Mutations in a minibinder designed against a Bacillus PBt10-like protein

Target sequence: MLLKQFKEILEKGAIPIDQSDKLGKSLRQFDEIQYKNETYIIVWHPIYNEFVGSHESGNWISQTDLHKSVWIKNLKDSFV

Starting binder sequence: MKKKLSKEELKELAELLAEFFKAISKYKPKSKRTKRLKKNIEKIIEEIKKGKISEKTLSKLINLVQQYAVLVAAEQ

Co-folded model of the target and the binder:
């Protein structure tokens, strides 16, 4: 079920997404990245079944474009 | 490969996202970034209440709610 998978992935936190940024840094869920001078956050997309880079406008970049990004930090590391 | 969601699946996803957004309402946005995200999410929720439910609208909501949750928790 799509909702069950979504909840399970959210609960796993900052798991690896099997992608690296353009400098070879391994990317994880909830990483903040920079792509074409814009900031994105890596999140799971339950409709497309892939991790995406999500922009604050609601637009996103696909998983295949993440290797063109630069890692900034992981935002989940600040959760208590 | 993109999979088409049924009307029931779209409704279930919208309900989950609304519950998730409500659960994180205990956090108060402190930055301009998180305040903008909250407003954008609220606008999309209003569109859904008016019957504008689509895969595109839900995709935006999915992405923004996750972004908001992670950012607002990080600034507490």
């Amino acid at each position: 079920m799509l909702l069950k998978q979504f909840k399970e992935i959210l609960e796993k936190g900052a798991i690896p997404i099997d992608q690296s940024d353009k400098l070879g840094k391994s990317l994880r869920q909830f990483d903040e990245i920079q792509y074409k001078n814009e900031t994105y956050i890596i999140v799971w997309h339950p409709i497309y079944n892939e991790f995406v880079g999500s922009h604050e406008s609601g637009n996103w970049i696909s998983q295949t474009d993440l290797h063109k990004s630069v890692w900034i930090k992981n935002l989940k590391d600040s959760f208590v | 490969m993109k999979k088409k969601l049924s009307k029931e699946e779209l409704k279930e996803l919208a309900e989950l996202l609304a519950e998730f957004f409500k659960a994180i309402s205990k956090y108060k946005p402190k930055s301009k970034r998180t305040k903008r995200l909250k407003k954008n999410i609220e606008k999309i929720i209003e569109e859904i209440k008016k019957g504008k439910i689509s895969e595109k609208t839900l995709s935006k909501l999915i992405n923004l709610v996750q972004q908001y949750a992670v950012l607002v928790a990080a600034e507490q």

All structures and binding outcomes described here were computed, and none was measured.

Trial 1. The mutation p.Asn63Ile replaced a residue in binder helix 3 that lay against target Ser54. The resulting sequence was predicted to bind more tightly and became the template, the best design so far. Ile63 kept that contact and added target Val43, Gly58, Asn59 and Trp60. Its nonpolar side chain probably filled this partly hydrophobic patch better.

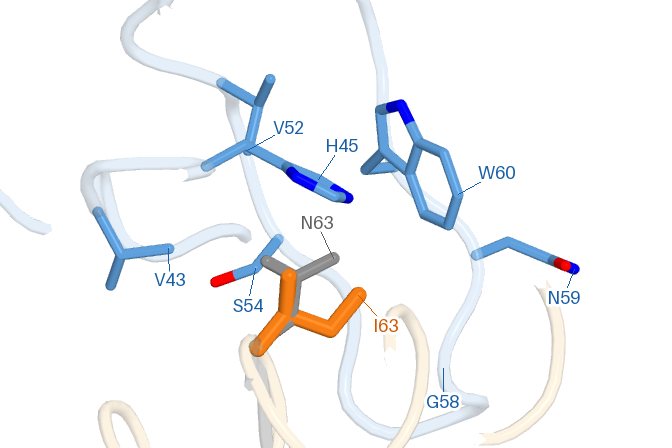
The p.Asn63Ile site near target Val43, Ser54 and Trp60, with the old side chain gray, the new one orange and target residues blue. The close-ups each come from a single predicted structure, whose polar contacts are dashed; some don't hold up in repeat predictions, and the text doesn't count them.

Trial 2. In p.Lys3Phe/p.Leu71Phe, the binder's loop residue Lys3 had shared a backbone hydrogen bond with target Ile47, and Leu71 in helix 3 had touched target Ile41 and Leu75. Introducing the pair weakened predicted binding, so the template stayed. Phe3 lost the bond and Phe71 found no new partners, suggesting that the rings added bulk without improving the fit.

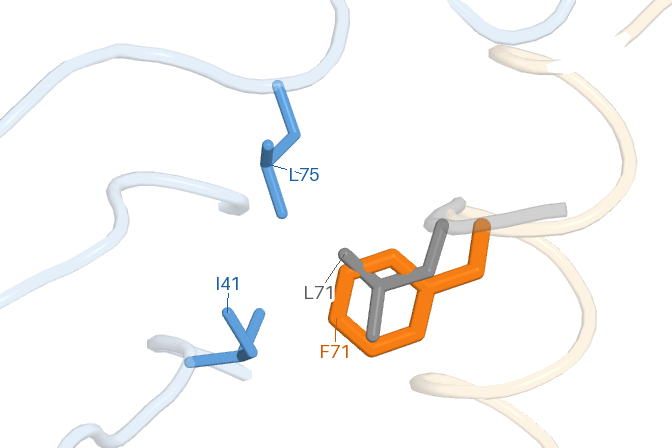
The p.Leu71Phe site with target Ile41 and Leu75.

Trial 3. The pair p.Glu55Arg/p.Lys60Pro altered two helix 3 residues, which had respectively grazed target Ile47 and rested on target Gly58. Following these mutations, the binder was expected to bind about as tightly as the template, which was retained. Arg55 only brushed target Ile47 and Tyr48, and Pro60 still met Gly58. Neither original charge appeared essential.

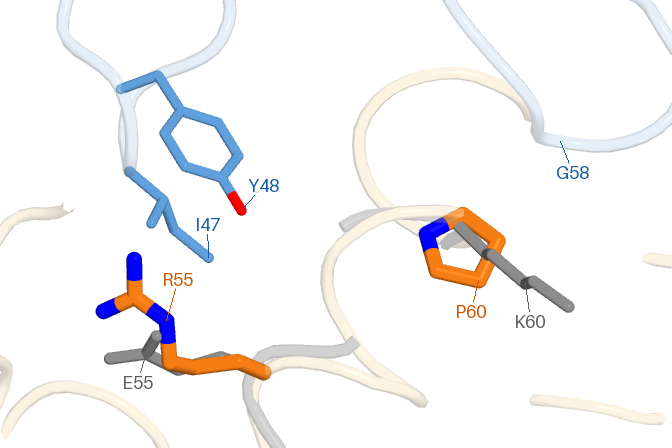
The p.Glu55Arg/p.Lys60Pro sites with target Ile47, Tyr48 and Gly58.

Trial 4. Before p.Gln67Asn/p.Leu71Met, Gln67 in helix 3 had touched target Ile41 and hydrogen-bonded to Ser54 and the His55 backbone, while Leu71 had contacted target Ile41 and Leu75. The variant's predicted binding was indistinguishable from the template's, and it was not adopted. Met71 kept only Ile41, but the shorter amide of Asn67 bonded to both the side chain and backbone of Ser54, plausibly preserving the polar attachment.

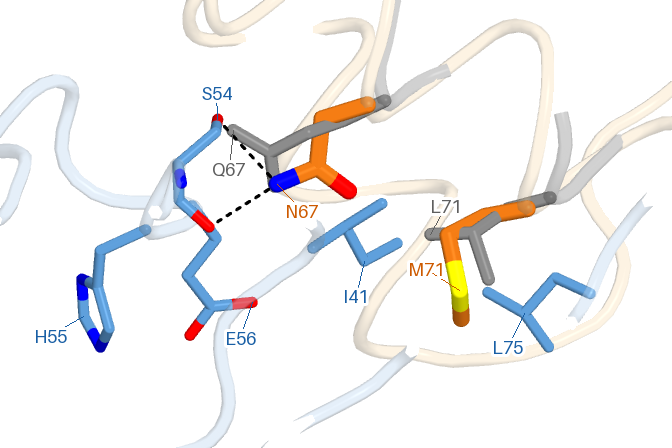
The p.Gln67Asn/p.Leu71Met sites with target Ile41, Ser54, His55 and Leu75.

Trial 5. In p.Ile63Phe/p.Leu71Ile, Ile63 had covered the target patch around Val43, Ser54 and Trp60, and Leu71 had met target Ile41 and Leu75. Predicted binding was down, and the template stood. Phe63 exchanged target Gly58 and Asn59 for His45 and Val52, while Ile71 scarcely reached its partners. Either change in shape could have impaired packing.

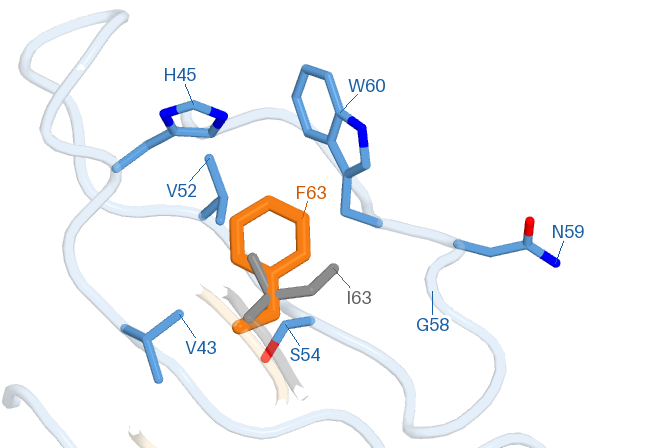
The p.Ile63Phe site with target Val43, His45, Val52 and Trp60.

Trial 6. The pair p.Arg33Gln/p.Gln66Leu replaced Arg33 in helix 2, salt-bridged to target Glu32, and Gln66 in helix 3, which had touched target Phe6, Leu10 and Val43 and hydrogen-bonded to the Trp44 backbone. Computed binding was judged worse, and both were discarded. The salt bridge vanished, and Leu66 kept only Phe6 and Val43. Losing either polar link could explain the decline.

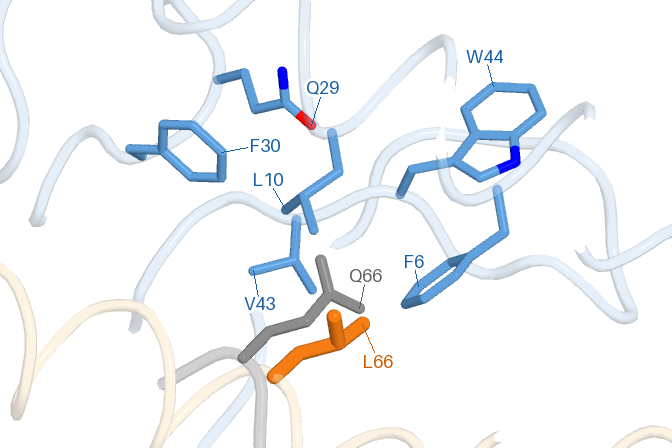
The p.Gln66Leu site with target Phe6, Val43 and Trp44.

Trial 7. Before p.Ser59Asn/p.Gln66Arg, Ser59 in helix 3 had hydrogen-bonded to target His45 and touched Trp60, and Gln66 had linked the target's Phe6 patch to its Trp44 backbone. This sequence was predicted to bind far more loosely and was dropped. Asn59 bonded to target Tyr48 instead of His45, while Arg66 kept glutamine's contacts. Placing a charge among hydrophobic residues may have been costly, though its effect was not isolated.

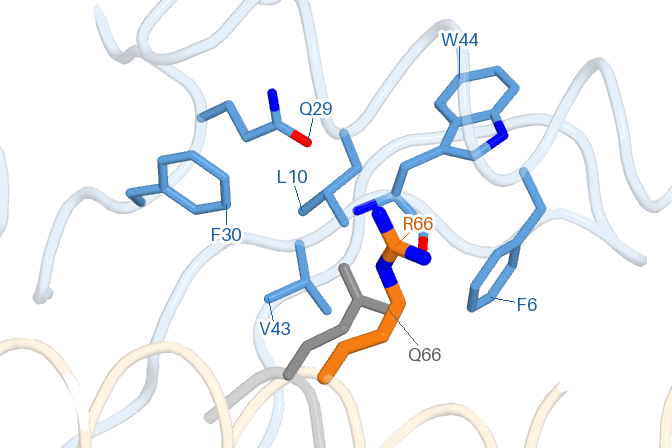
The p.Gln66Arg site with target Phe6, Leu10, Val43 and Trp44.

Trial 8. The single mutation p.Ile63Met replaced the binder's contact with target Val43, Ser54 and the Gly58 to Trp60 stretch. Its introduction left predicted binding essentially unchanged, and Ile63 was kept. Met63 touched target Val43, His45 and Ser54, suggesting that a flexible nonpolar chain could serve equally well through different contacts.

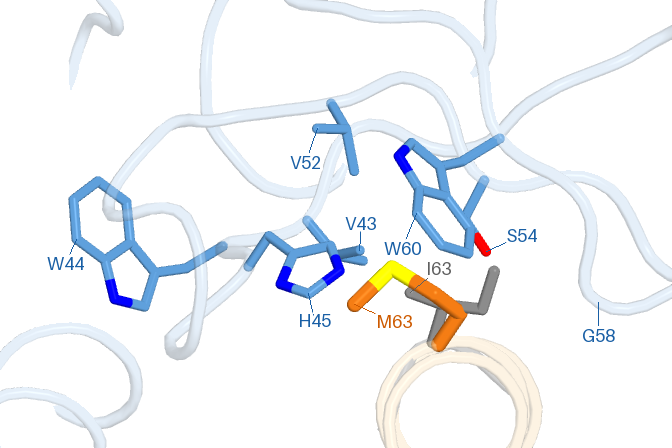
The p.Ile63Met site with target Val43, His45 and Ser54.

Trial 9. In p.Leu16Phe/p.Ile63Tyr, Leu16 in helix 1 had touched target Leu3 and Lys7, and Ile63 had occupied the target's Val43 patch. The resulting binder was expected to bind less tightly and was set aside. The binder shifted on the target, bringing Phe16 against target Leu2, Leu3, Phe6 and Pro46, and Tyr63 against Ile41 and Ser54 to Glu56. Tyrosine may have fitted the original patch poorly.

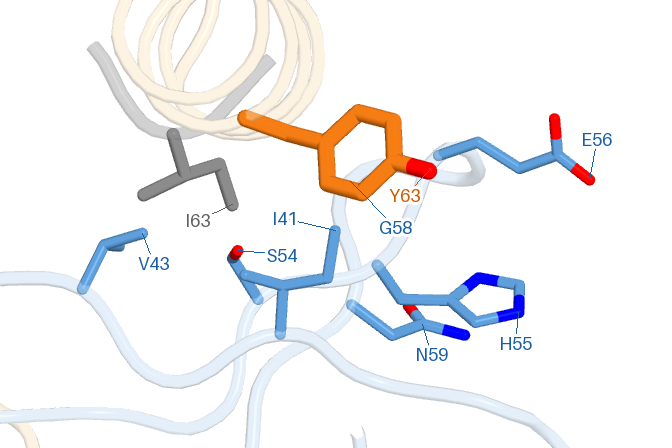
The p.Ile63Tyr site with target Ile41, Ser54, His55 and Glu56.

Trial 10. Before p.Leu5Tyr/p.Gln66Phe, the binder's loop residue Leu5 had contacted target Leu2 and Ile47, and Gln66 had bonded to the target's Trp44 backbone. Against the template, predicted binding was far inferior, and neither mutation was kept. Tyr5 retained both partners, while Phe66 gained target Phe30 but could not form the hydrogen bond. Extra hydrophobic contact apparently did not compensate, although Tyr5 may also have contributed.

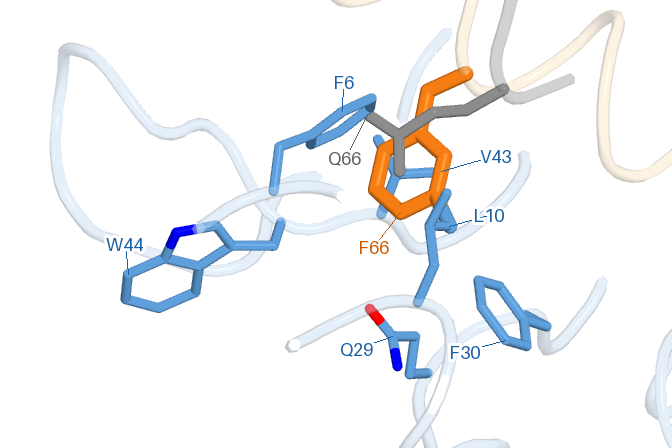
The p.Gln66Phe site with target Phe6, Phe30 and Trp44.

Trial 11. In p.Lys3Arg/p.Ile63Val, Lys3 had shared a backbone bond with target Ile47, and Ile63 had spanned target Val43, Ser54 and Gly58 to Trp60. Predicted binding was up, and this variant became the template. Arg3 kept the bond and also lay against target Leu2 and Ile47, while Val63 gave up only Asn59. Added loop contact, a more compact fit or both may have helped.

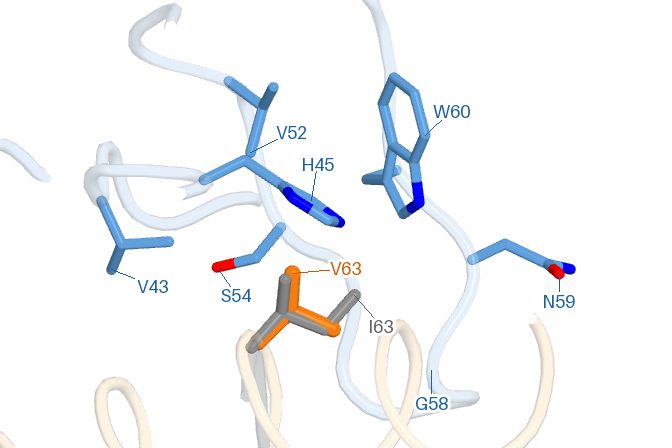
The p.Ile63Val site with target Val43, Ser54, Gly58 and Trp60.

Trial 12. The pair p.Met1Trp/p.Lys60Tyr replaced the terminal Met1, which had skimmed target Ile47 to Asn49, and Lys60, which had rested on target Gly58. Modelled binding was judged worse, leaving the template in place. Trp1 met target Asn49 and Tyr60 stayed on Gly58, but binder Ser59 lost its bond to target His45. The added bulk may have disturbed neighbouring contacts.

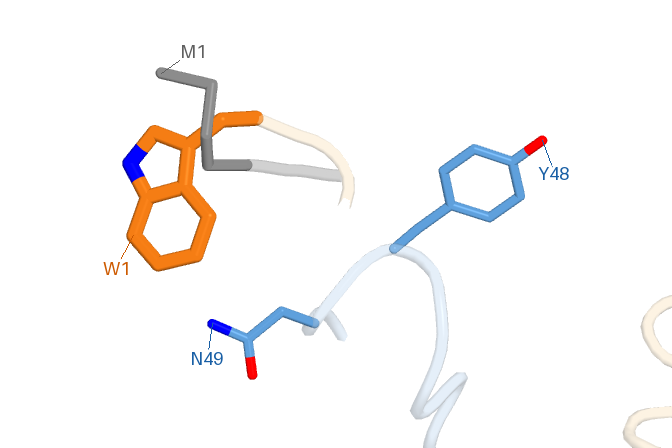
The p.Met1Trp site with target Tyr48 and Asn49.

Trial 13. Before p.Leu13Phe/p.Val70Gln, Leu13 in helix 1 had contacted target Leu2, Leu3, Phe6, Pro46 and Ile47, and Val70 in helix 3 had touched target Phe30, Ile41, Leu75 and Lys76. This sequence was predicted to bind more loosely and was not retained. Phe13 lost Ile47, while Gln70 lost Ile41 and hydrogen-bonded to Lys76. Both largely hydrophobic sites may have suited the original aliphatic residues better.

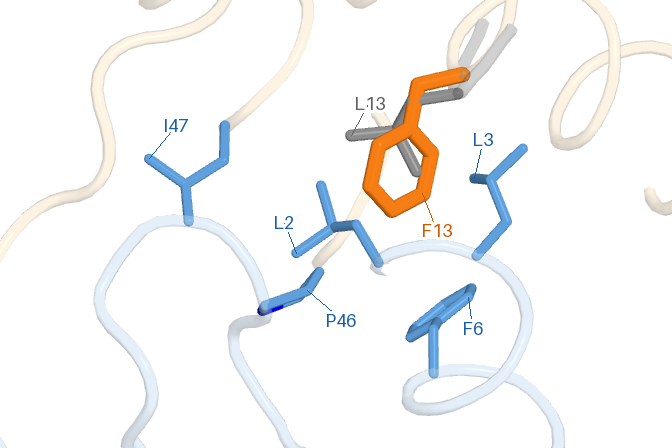
The p.Leu13Phe site with target Leu2, Phe6, Pro46 and Ile47.

Trial 14. In p.Val63Arg/p.Gln67Leu, Val63 had occupied the target's Val43 patch, and Gln67 had hydrogen-bonded to target Ser54 and His55. Introducing both left predicted binding about the same, and the template remained. The binder repositioned, with Leu67 touching only target Ile41. Arg63 bonded to the target's Ser54 backbone and binder Lys2 formed a salt bridge with target Glu50, perhaps offsetting the lost bonds.

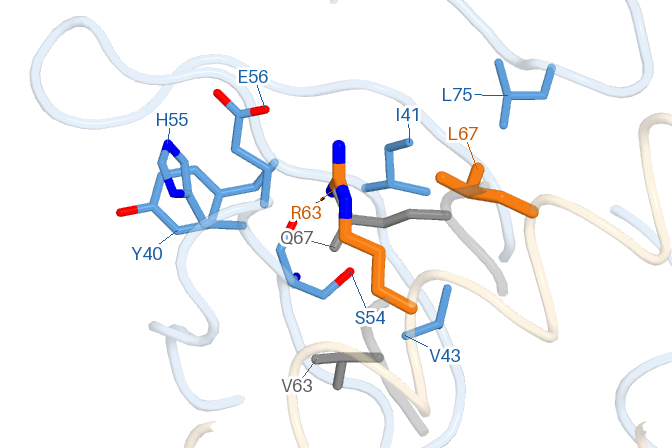
The p.Val63Arg/p.Gln67Leu sites with target Ile41, Ser54 and Glu56.

Trial 15. The pair p.Val63Ile/p.Gln67Glu altered the same two residues, which had met on either side of target Ser54. Following these mutations, the binder was expected to bind far less tightly, and it was discarded. Ile63 kept valine's partners, whereas Glu67 still bonded to Ser54 but lost the His55 backbone bond. Since isoleucine had served well earlier, a negative charge near target Glu56 was the likelier cause.

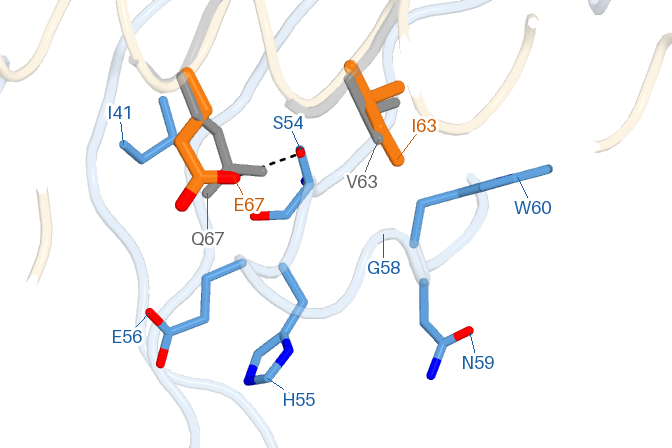
The p.Val63Ile/p.Gln67Glu sites with target Ser54, His55 and Glu56.

Trial 16. Before p.Met1Asn/p.Leu16Phe, Met1 had made only glancing contact with the target, and Leu16 had touched target Leu3 and Lys7. The variant's predicted binding was superior, and it became the template. Asn1 remained peripheral, while Phe16 added target Phe6 and Leu10. Broader coverage of this hydrophobic helix face was a plausible, unisolated cause, which also pointed toward Tyr63 as the liability in trial 9.

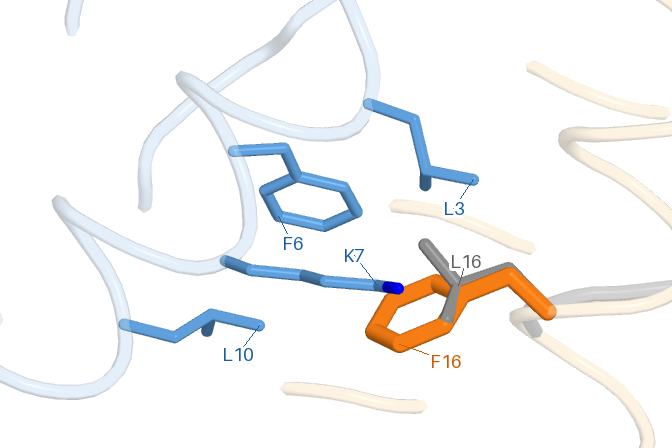
The p.Leu16Phe site with target Leu3, Phe6, Lys7 and Leu10.

Trial 17. The mutation p.Ala73Gly affected a helix 3 residue with no consistent target contact. Predicted binding was flat, and alanine was kept. Gly73 only brushed target Phe79, so the missing methyl group probably mattered little.

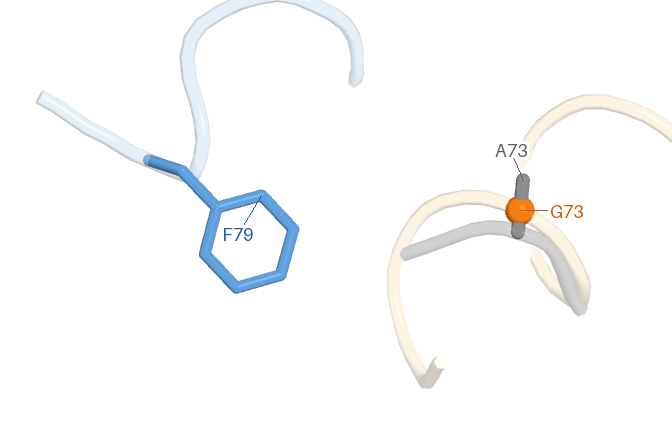
The p.Ala73Gly site with target Phe79.

Trial 18. In p.Phe16Asp/p.Ser59Gln, Phe16 had covered target Leu3, Phe6, Lys7 and Leu10, and Ser59 had bonded to target His45. Computed binding was judged far worse, and the template was retained. Asp16 touched only Leu3, and Gln59 lost the bond and made only faint contacts. A carboxylate on a hydrophobic face and an overlong side chain at 59 could both have contributed.

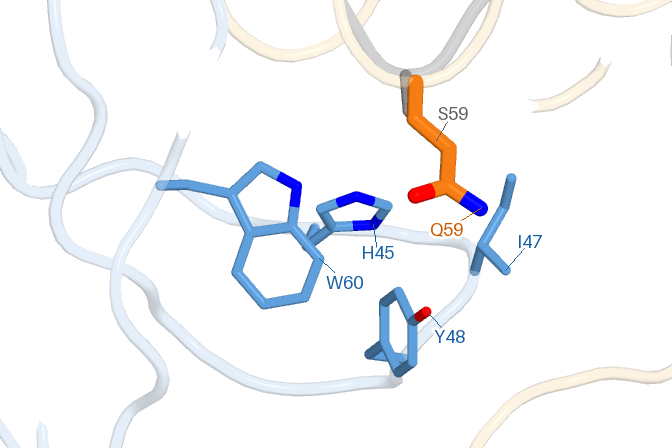
The p.Ser59Gln site with target His45, Tyr48 and Trp60.

Trial 19. The mutation p.Glu55Gln neutralised a binder residue lying against target Ile47. This sequence was predicted to bind with similar tightness and was not adopted. Gln55 kept the contact, consistent with charge mattering little here.

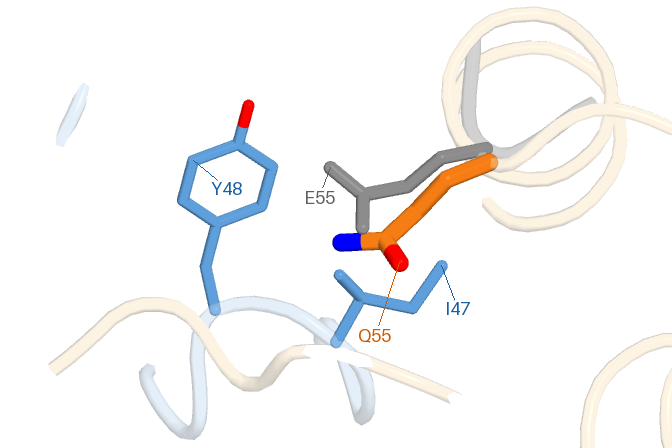
The p.Glu55Gln site with target Ile47 and Tyr48.

The best design came from trial 16 and carried p.Met1Asn/p.Lys3Arg/p.Leu16Phe/p.Asn63Val. It was predicted to bind far better than the starting binder, with a confidently modelled interface.

Final binder sequence: NKRKLSKEELKELAEFLAEFFKAISKYKPKSKRTKRLKKNIEKIIEEIKKGKISEKTLSKLIVLVQQYAVLVAAEQ

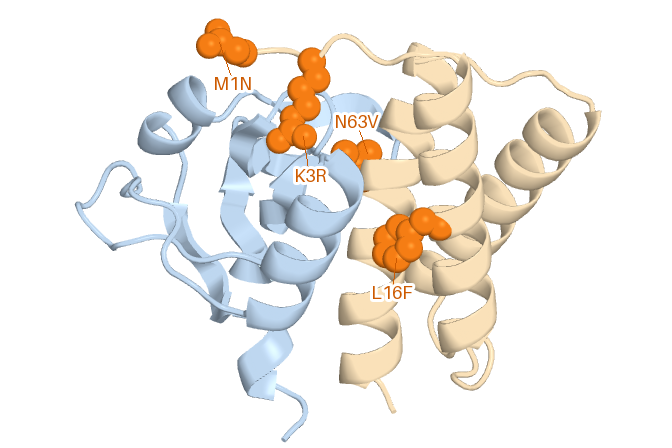
The final complex, with the target pale blue, the binder pale orange and side chains differing from the start as orange spheres.

The predictions favored a mostly hydrophobic interface with a few well-placed polar groups, although paired mutations left many individual contributions uncertain. In binder helix 1, they favored Leu13 and an aromatic residue at 16 against the target's Leu2 to Leu10 face. In helix 3, they favored valine, isoleucine or methionine at 63, near target Ser54, and aliphatic residues at 70 and 71 against target Ile41 and Leu75.

The favored polar groups were Ser59 for target His45, Gln66 for the target's Trp44 backbone and a neutral amide at 67 for target Ser54. Binder Arg3 lay along target Ile47, while Arg33 and Arg36 paired with target Glu32 and Glu56. Binder positions 55 and 73 appeared tolerant. The predictions argued against rings at 63, acidic residues at 16 or 67, larger side chains at 59, and replacing Gln66 with leucine, arginine or phenylalanine.